# Mutating a minibinder against a bacterial CYTH domain-containing protein

A lysine stood out from a helix of the target, a bacterial CYTH domain-containing protein, where it met both acidic and aromatic side chains of a 64-residue helical minibinder.

Target sequence: MKEIERKFLVKGEFKSFAYQVIPILQGYLSSLPERTVRVRLYGERAYLTIKGISDAKGVSRFEWEKEISPEEARELMKICEPGVIDKSRYLIRVDAHLYEVDEFHGDNTGLILAEIELLSENEVFVKPEWLGEEVTGNPCYYNSFLVKCPYTKWMDK

Starting binder sequence: GSIEEMVESNPKYRELYDYVKERYGERHAELFKNYVLIEVREYNMTKEQYERFIDQLYYEVFSR

Folding the sequences together gives this model.
Amino acid sequence: MKEIERKFLVKGEFKSFAYQVIPILQGYLSSLPERTVRVRLYGERAYLTIKGISDAKGVSRFEWEKEISPEEARELMKICEPGVIDKSRYLIRVDAHLYEVDEFHGDNTGLILAEIELLSENEVFVKPEWLGEEVTGNPCYYNSFLVKCPYTKWMDK
Amino acid sequence: GSIEEMVESNPKYRELYDYVKERYGERHAELFKNYVLIEVREYNMTKEQYERFIDQLYYEVFSR
Repeated sequence: MKEIERKFLVKGEFKSFAYQVIPILQGYLSSLPERTVRVRLYGERAYLTIKGISDAKGVSRFEWEKEISPEEARELMKICEPGVIDKSRYLIRVDAHLYEVDEFHGDNTGLILAEIELLSENEVFVKPEWLGEEVTGNPCYYNSFLVKCPYTKWMDK
Repeated sequence: GSIEEMVESNPKYRELYDYVKERYGERHAELFKNYVLIEVREYNMTKEQYERFIDQLYYEVFSR
């Protein structure tokens, strides 16, 4: 089953609609595209994710993920590349769809991004009033970008 | 410099830069350029590594 992800900025109060809030801390042992190695604390759980580069046609990509202990993840975080993603993920059900609304902290403070997963490009979904501009194809809002060029530094002169 | 020349010579990079500029504005395009330069410099990428890096970004942006 193919998943399609749409990403939006947020322009309003959303927290009161959440049924769960999950703390996320994430770092990269390697952000090199040929061997991306990510450590992620996700609530009370943790994961180590390894991705290779996409094949020549961009169709498939090696992906490996294993749950690790939070203690192991915290030790691995100490040797990650500089920069972390620190955010709270709010889970909000709107009609038949789940929005994951991430409020960023630390070096990305001020950024709030909402994501929704759809079954097809043209699937109809409800856009709540707190949903702002769509930024789905904007690479500046990718985690790998935000680790290197954090949101709080976008306004430099 | 020679790094900037290598980066800007890639047609997929130019397409990505132009896409970001036209769709999201000049500020985002400059941020994207800076990000690419940071990655190339931090990893001391060869031309071949850079080409694979840009291919990956191109796929991620344009395939969805």

All structures and binding effects described here came from a prediction model, not a laboratory test. Each variant was built on the best design so far and compared with it, and its mutations were carried forward only where stated.

## Y to M at position 35, Y to E at position 59

Binder Y35 lay against target F145, K148 and C149, while binder Y59 hydrogen-bonded to the target backbone at G58. The predicted effect of these mutations on binding was unfavorable. M35 reached target C140 and W154 but left K148, and E59 made no lasting contact. Losing either ring could have been responsible.

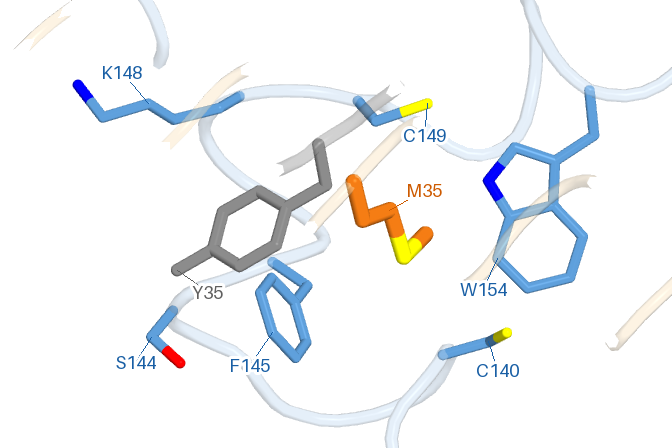
Y to M at position 35 near target F145, K148 and W154, with the old side chain gray, the new one orange and target residues blue. Each close-up shows one of several predicted models, with close polar atoms joined by dashes; a bond that most other predictions lack is treated as absent in the text.

## L to Y at position 31, R to H at position 64

Binder L31 rested on target W154, and binder R64 grazed target K2 and E121. Of the two designs, the better predicted binder was the best design so far. Y31 and H64 added hydrogen bonds to target M155 and K2 respectively, so the contacts did not explain the decline.

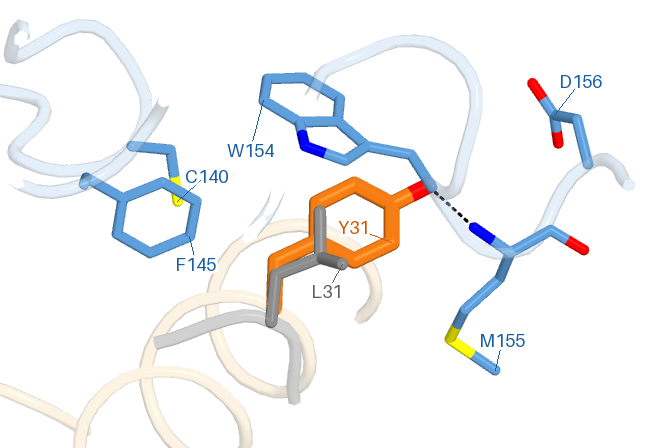
L to Y at position 31, near target W154 and M155.

## I to F at position 38, R to G at position 52

Binder I38 brushed target K148 and C149, while binder R52 formed a salt bridge with target E34 and touched I53. According to the model, the mutations likely diminished binding. F38 remained peripheral, and G52 lost nearly all contact. Glycine, being very flexible, may also have weakened its helix.

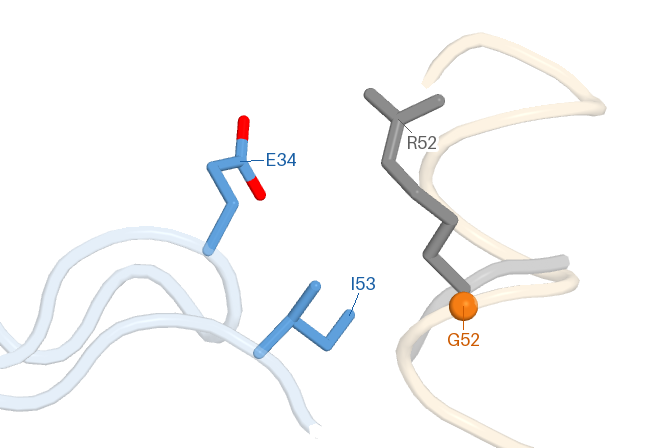
R to G at position 52, near target E34 and I53.

## Y to N at position 35, E to A at position 39

Binder Y35 covered target F145, K148 and C149, and binder E39 paired with that lysine's charge. The model estimated that the mutations greatly diminished binding. The binder shifted, and both E42 and position 39 lost their salt bridges to target K148. N35 still touched F145 and C149, but a small amide probably replaced the ring poorly.

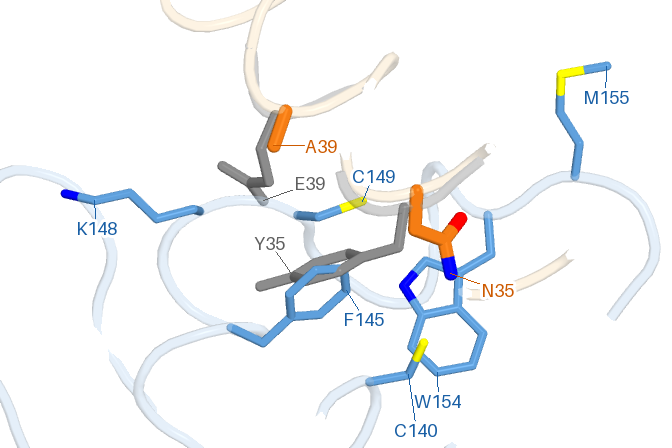
Y to N at position 35 and E to A at position 39, near target F145 and K148, with the old binder laid onto the new pose.

## H to F at position 28, E to K at position 39

Binder H28 touched target C140 and hydrogen-bonded to Y141, while binder E39 paired with target K148. Put simply, this variant was predicted to stick about as tightly as before. F28 nestled against target C140, Y141 and W154, and K39 hydrogen-bonded to target S31, perhaps offsetting the lost polar interactions.

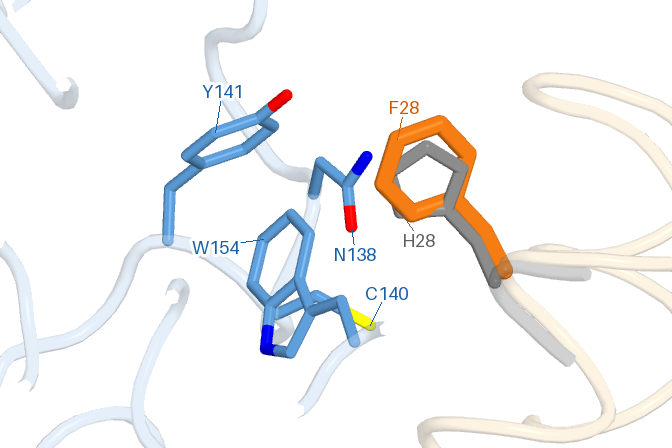
H to F at position 28, near target C140, Y141 and W154.

## Y to R at position 35, Y to F at position 59

Binder Y35 sat on the target's F145 patch, and binder Y59 bonded to target G58. The computed verdict on binding was strongly unfavorable. R35 hydrogen-bonded to the target backbone at S144 and F145, and F59 touched target A56 and G58. Binder E39 lost hold of target K148, possibly because the added positive charge disturbed that lysine.

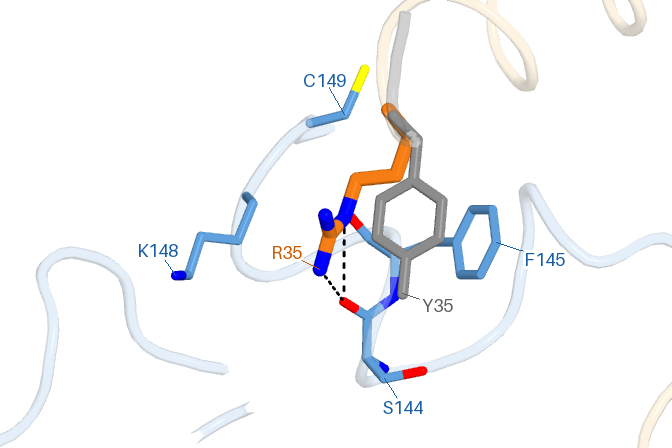
Y to R at position 35, near target S144, F145 and K148.

## Y to F at position 24, F to I at position 32

Binder Y24 lay along target G137 and N138, hydrogen-bonding to the former's backbone, and binder F32 touched target P139. Compared with the best design so far, the variant was the better predicted binder, and both mutations were carried forward. F24 gave up the hydrogen bond but reached target V135, while I32 added target C140 and F145. Broader nonpolar packing probably helped.

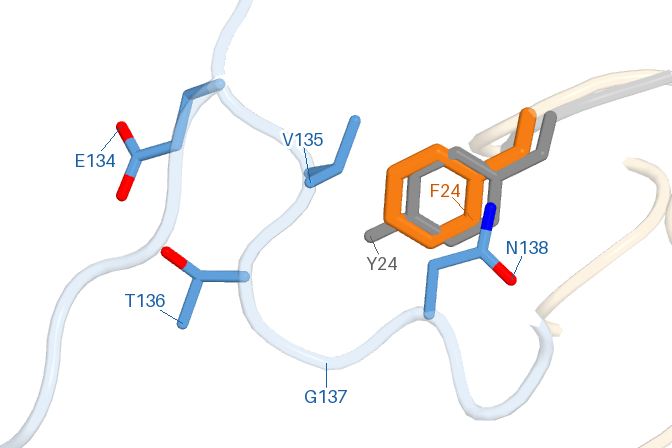
Y to F at position 24, near target V135, G137 and N138.

## Q to I at position 56, V to S at position 61

Binder Q56 touched target P33 and hydrogen-bonded to S54, while binder V61 met target P139 and Y142. By the model's account, the mutations likely had little effect on binding. I56 lay against target P33, I53 and R61, and S61 bonded to the backbone of target G137. Packing and hydrogen bonding seemingly traded about evenly.

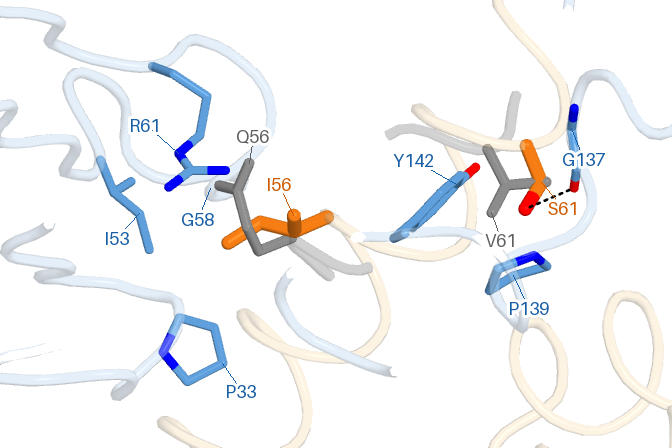
Q to I at position 56 and V to S at position 61, near target P33, I53 and G137.

## H to K at position 28, Y to W at position 59

Binder H28 hydrogen-bonded to target Y141, and binder Y59 now bonded to the backbone of target A56. The model estimated that the mutations reduced binding. K28 touched target C140, Y141 and W154 without the hydrogen bond, while W59 bonded to target G58 instead. A charge may have suited lysine's largely nonpolar surroundings poorly.

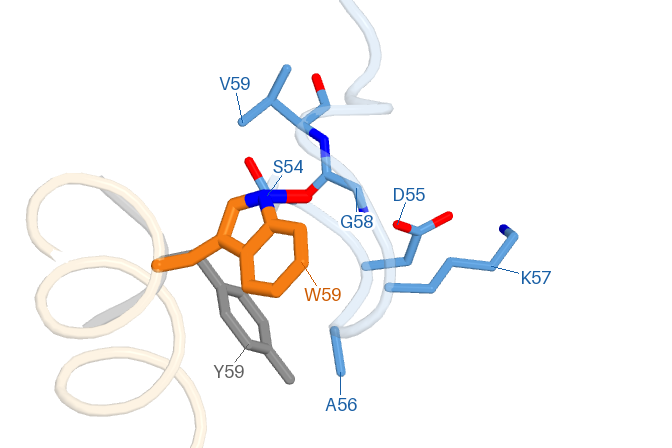
Y to W at position 59, near target A56 and G58.

## Y to W at position 43, V to S at position 61

Binder Y43 hydrogen-bonded to target S31 and E81, and binder V61 rested on target P139 and Y142. In short, the variant was expected to stick less tightly. W43 covered target S31 through P33 without those bonds, and S61 bonded to target G137 and Y142. Because S61 had been tolerated in another pairing, tryptophan was the likelier cause.

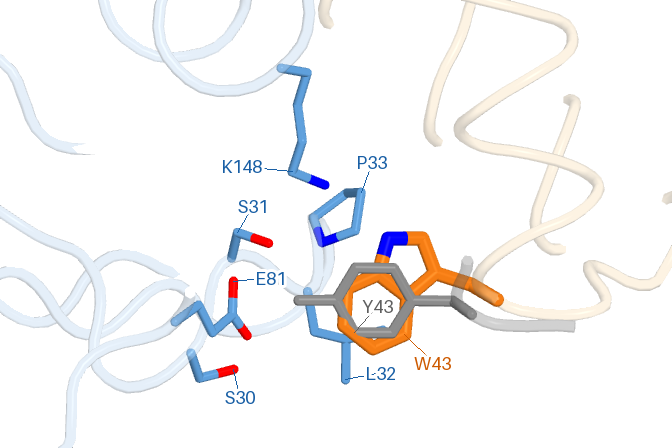
Y to W at position 43, near target S31, P33 and E81.

## R to L at position 27, R to V at position 52

Binder R27 bonded to the backbone of target W154, and binder R52 paired with target E34. The predicted effect on binding was neutral. L27 only skimmed the target, and V52 kept target I53 without the salt bridge, suggesting that neither arginine was essential.

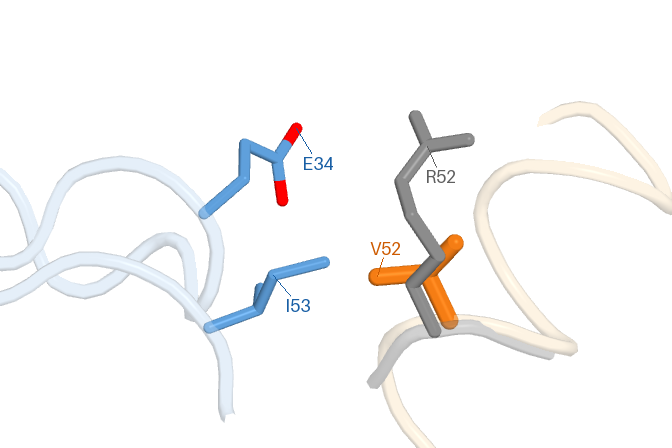
R to V at position 52, near target E34 and I53.

## Y to E at position 43, R to K at position 52

Binder Y43 bonded to target S31 and E81, while binder R52 engaged target E34 and I53. Of the two designs, the model favored the best design so far. E43 lost the hydrogen bonds and sat close to target E81, where like charges probably repelled. K52 retained only target I53.

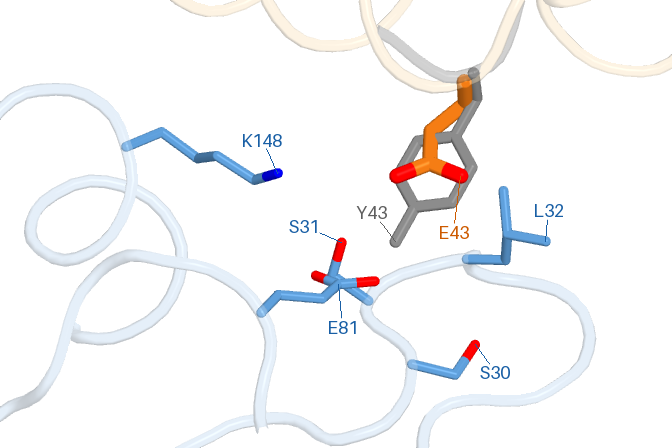
Y to E at position 43, near target S31, L32 and E81.

## Y to R at position 35, Q to H at position 56

Binder Y35 spanned target F145, K148 and C149, and binder Q56 bonded to target S54. From what the model said, the mutations likely weakened binding sharply. R35 lost target C149, and H56 kept only target P33. This second steep decline with arginine suggested that it fitted position 35 badly.

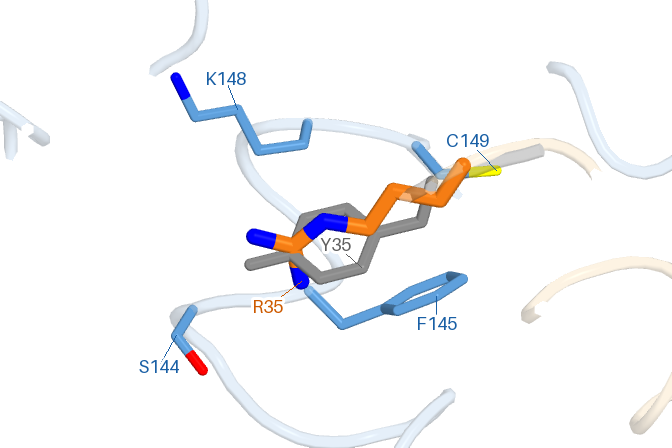
Y to R at position 35, near target F145, K148 and C149.

## R to K at position 27, Y to T at position 35

Binder R27 held the backbone of target W154, and binder Y35 covered the target's F145 patch. The model estimated that binding diminished. K27 preserved the backbone bond, but T35 reached only F145, and binder E39 lost its salt bridge. Threonine was probably too short to span the patch.

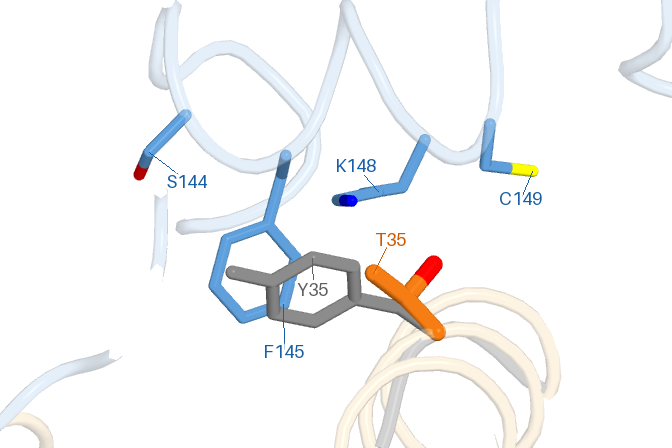
Y to T at position 35, near target F145, K148 and C149.

## Q to W at position 56, V to L at position 61

Binder Q56 met target P33 and S54, and binder V61 met target P139 and Y142. Put plainly, the variant was predicted to stick far less tightly. W56 touched target P33 and I53 without bonding to S54, and L61 lost target Y142. Since isoleucine and serine had been tolerated here, excess bulk was a plausible cause.

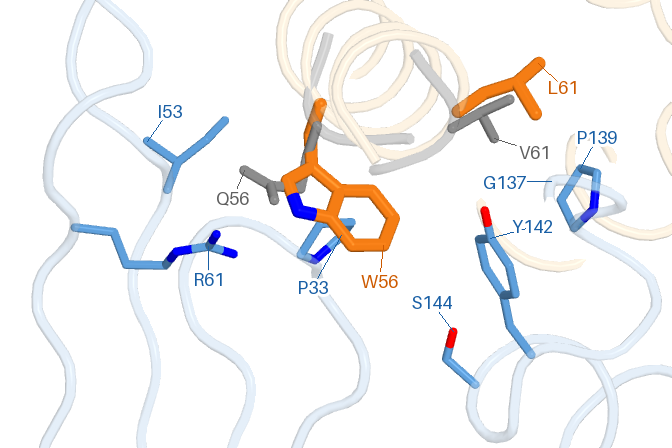
Q to W at position 56 and V to L at position 61, near target P33, P139 and Y142.

## I to F at position 32, F to L at position 62

Binder I32 touched target P139, C140 and F145, whereas binder F62 had no consistent target contact. The computed call on binding was neutral. F32 kept only target P139, and L62 remained uninvolved. This reversal hinted that F24 had mattered more than I32 in the earlier gain, although L62 clouded the comparison.

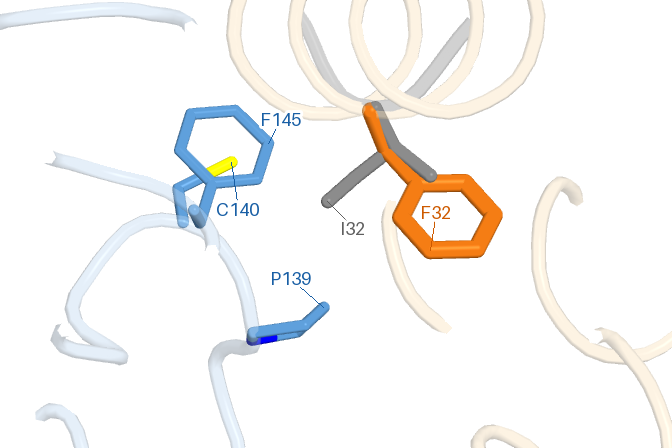
I to F at position 32, near target P139, C140 and F145.

## N to R at position 34, Y to H at position 43

Binder N34 made no lasting target contact, while binder Y43 bonded to target S31 and E81. Between this variant and the best design so far, the better predicted binder was the variant, and both mutations were kept. R34 reached target C149 and the backbone of K153 and D156. H43 lost target E81 but kept bonding to S31 and added P33. Arginine's reach, histidine's compact polar ring, or both may have helped.

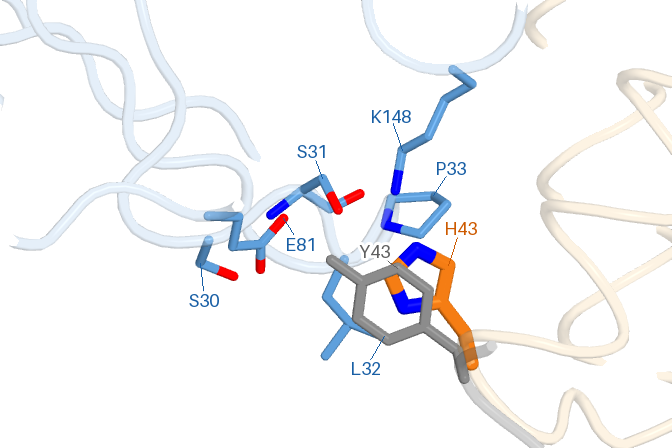
Y to H at position 43, near target S31, L32 and P33.

## R to K at position 27, F to W at position 53

Binder R27 bonded to the backbone of target W154 and M155, and binder F53 leaned on target P33. The model indicated that binding likely changed little. K27 lost those bonds but still touched M155, and W53 stayed on P33, which apparently accepted either ring.

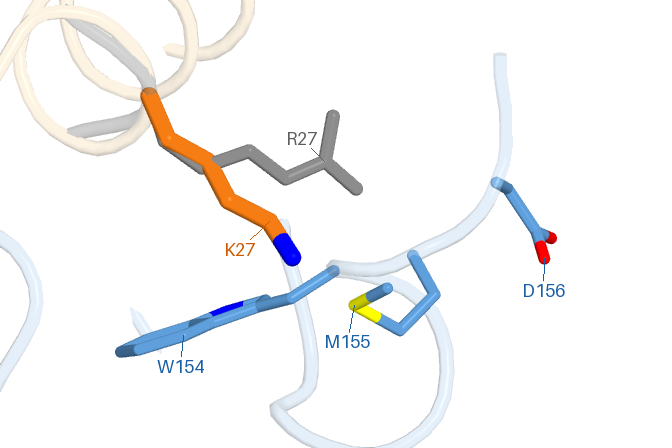
R to K at position 27, near target W154 and M155.

## Y to S at position 35, E to D at position 39

Binder Y35 lay across target F145, K148 and C149, beside binder E39's salt bridge to K148. The model estimated a large loss of binding. S35 touched only F145, and D39 scarcely reached K148. Shortening both side chains probably left this target helix poorly covered.

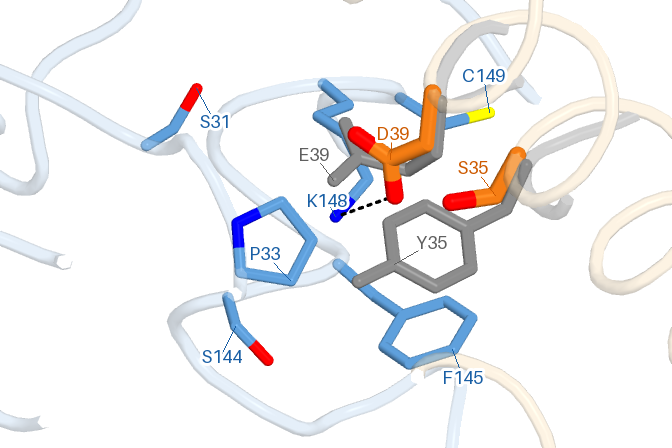
Y to S at position 35 and E to D at position 39, near target F145 and K148.

## The resulting design and the target's preferences

The best design overall carried F24, I32, R34 and H43. It was predicted to bind far better than the starting design, with a confidently modelled interface.

Final binder sequence: GSIEEMVESNPKYRELYDYVKERFGERHAELIKRYVLIEVREHNMTKEQYERFIDQLYYEVFSR

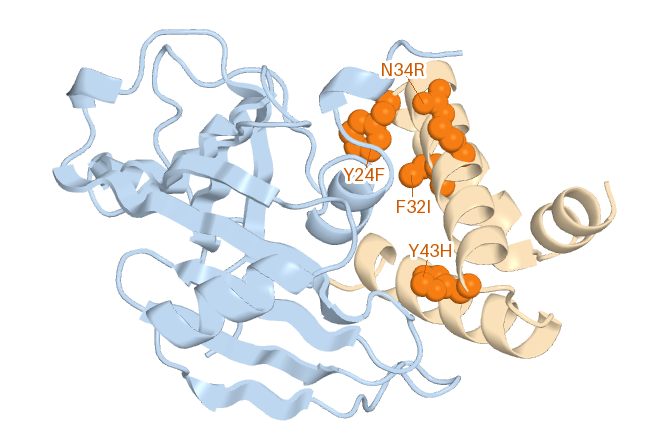
The whole final complex, with the target pale blue, the binder pale orange and side chains that differ from the start as orange spheres.

The predictions most consistently favored tyrosine at binder position 35, across target F145, K148 and C149. Every variant replacing it fared worse, although each also carried another mutation. They also favored nonpolar side chains at positions 24 and 32 along the target's V135 to C140 loop, and a long hydrogen-bond donor at 34 together with a ring at 43 able to bond to target S31. Both gains came from pairs of mutations.

Binder positions 27, 52 and 53 tolerated some substitutions, and even E39's salt bridge was replaceable in one pairing. The predictions argued against small or charged residues at 35, glutamate or tryptophan at 43, added bulk at 56 and 61 together, and, more tentatively, glycine within the helix at 52.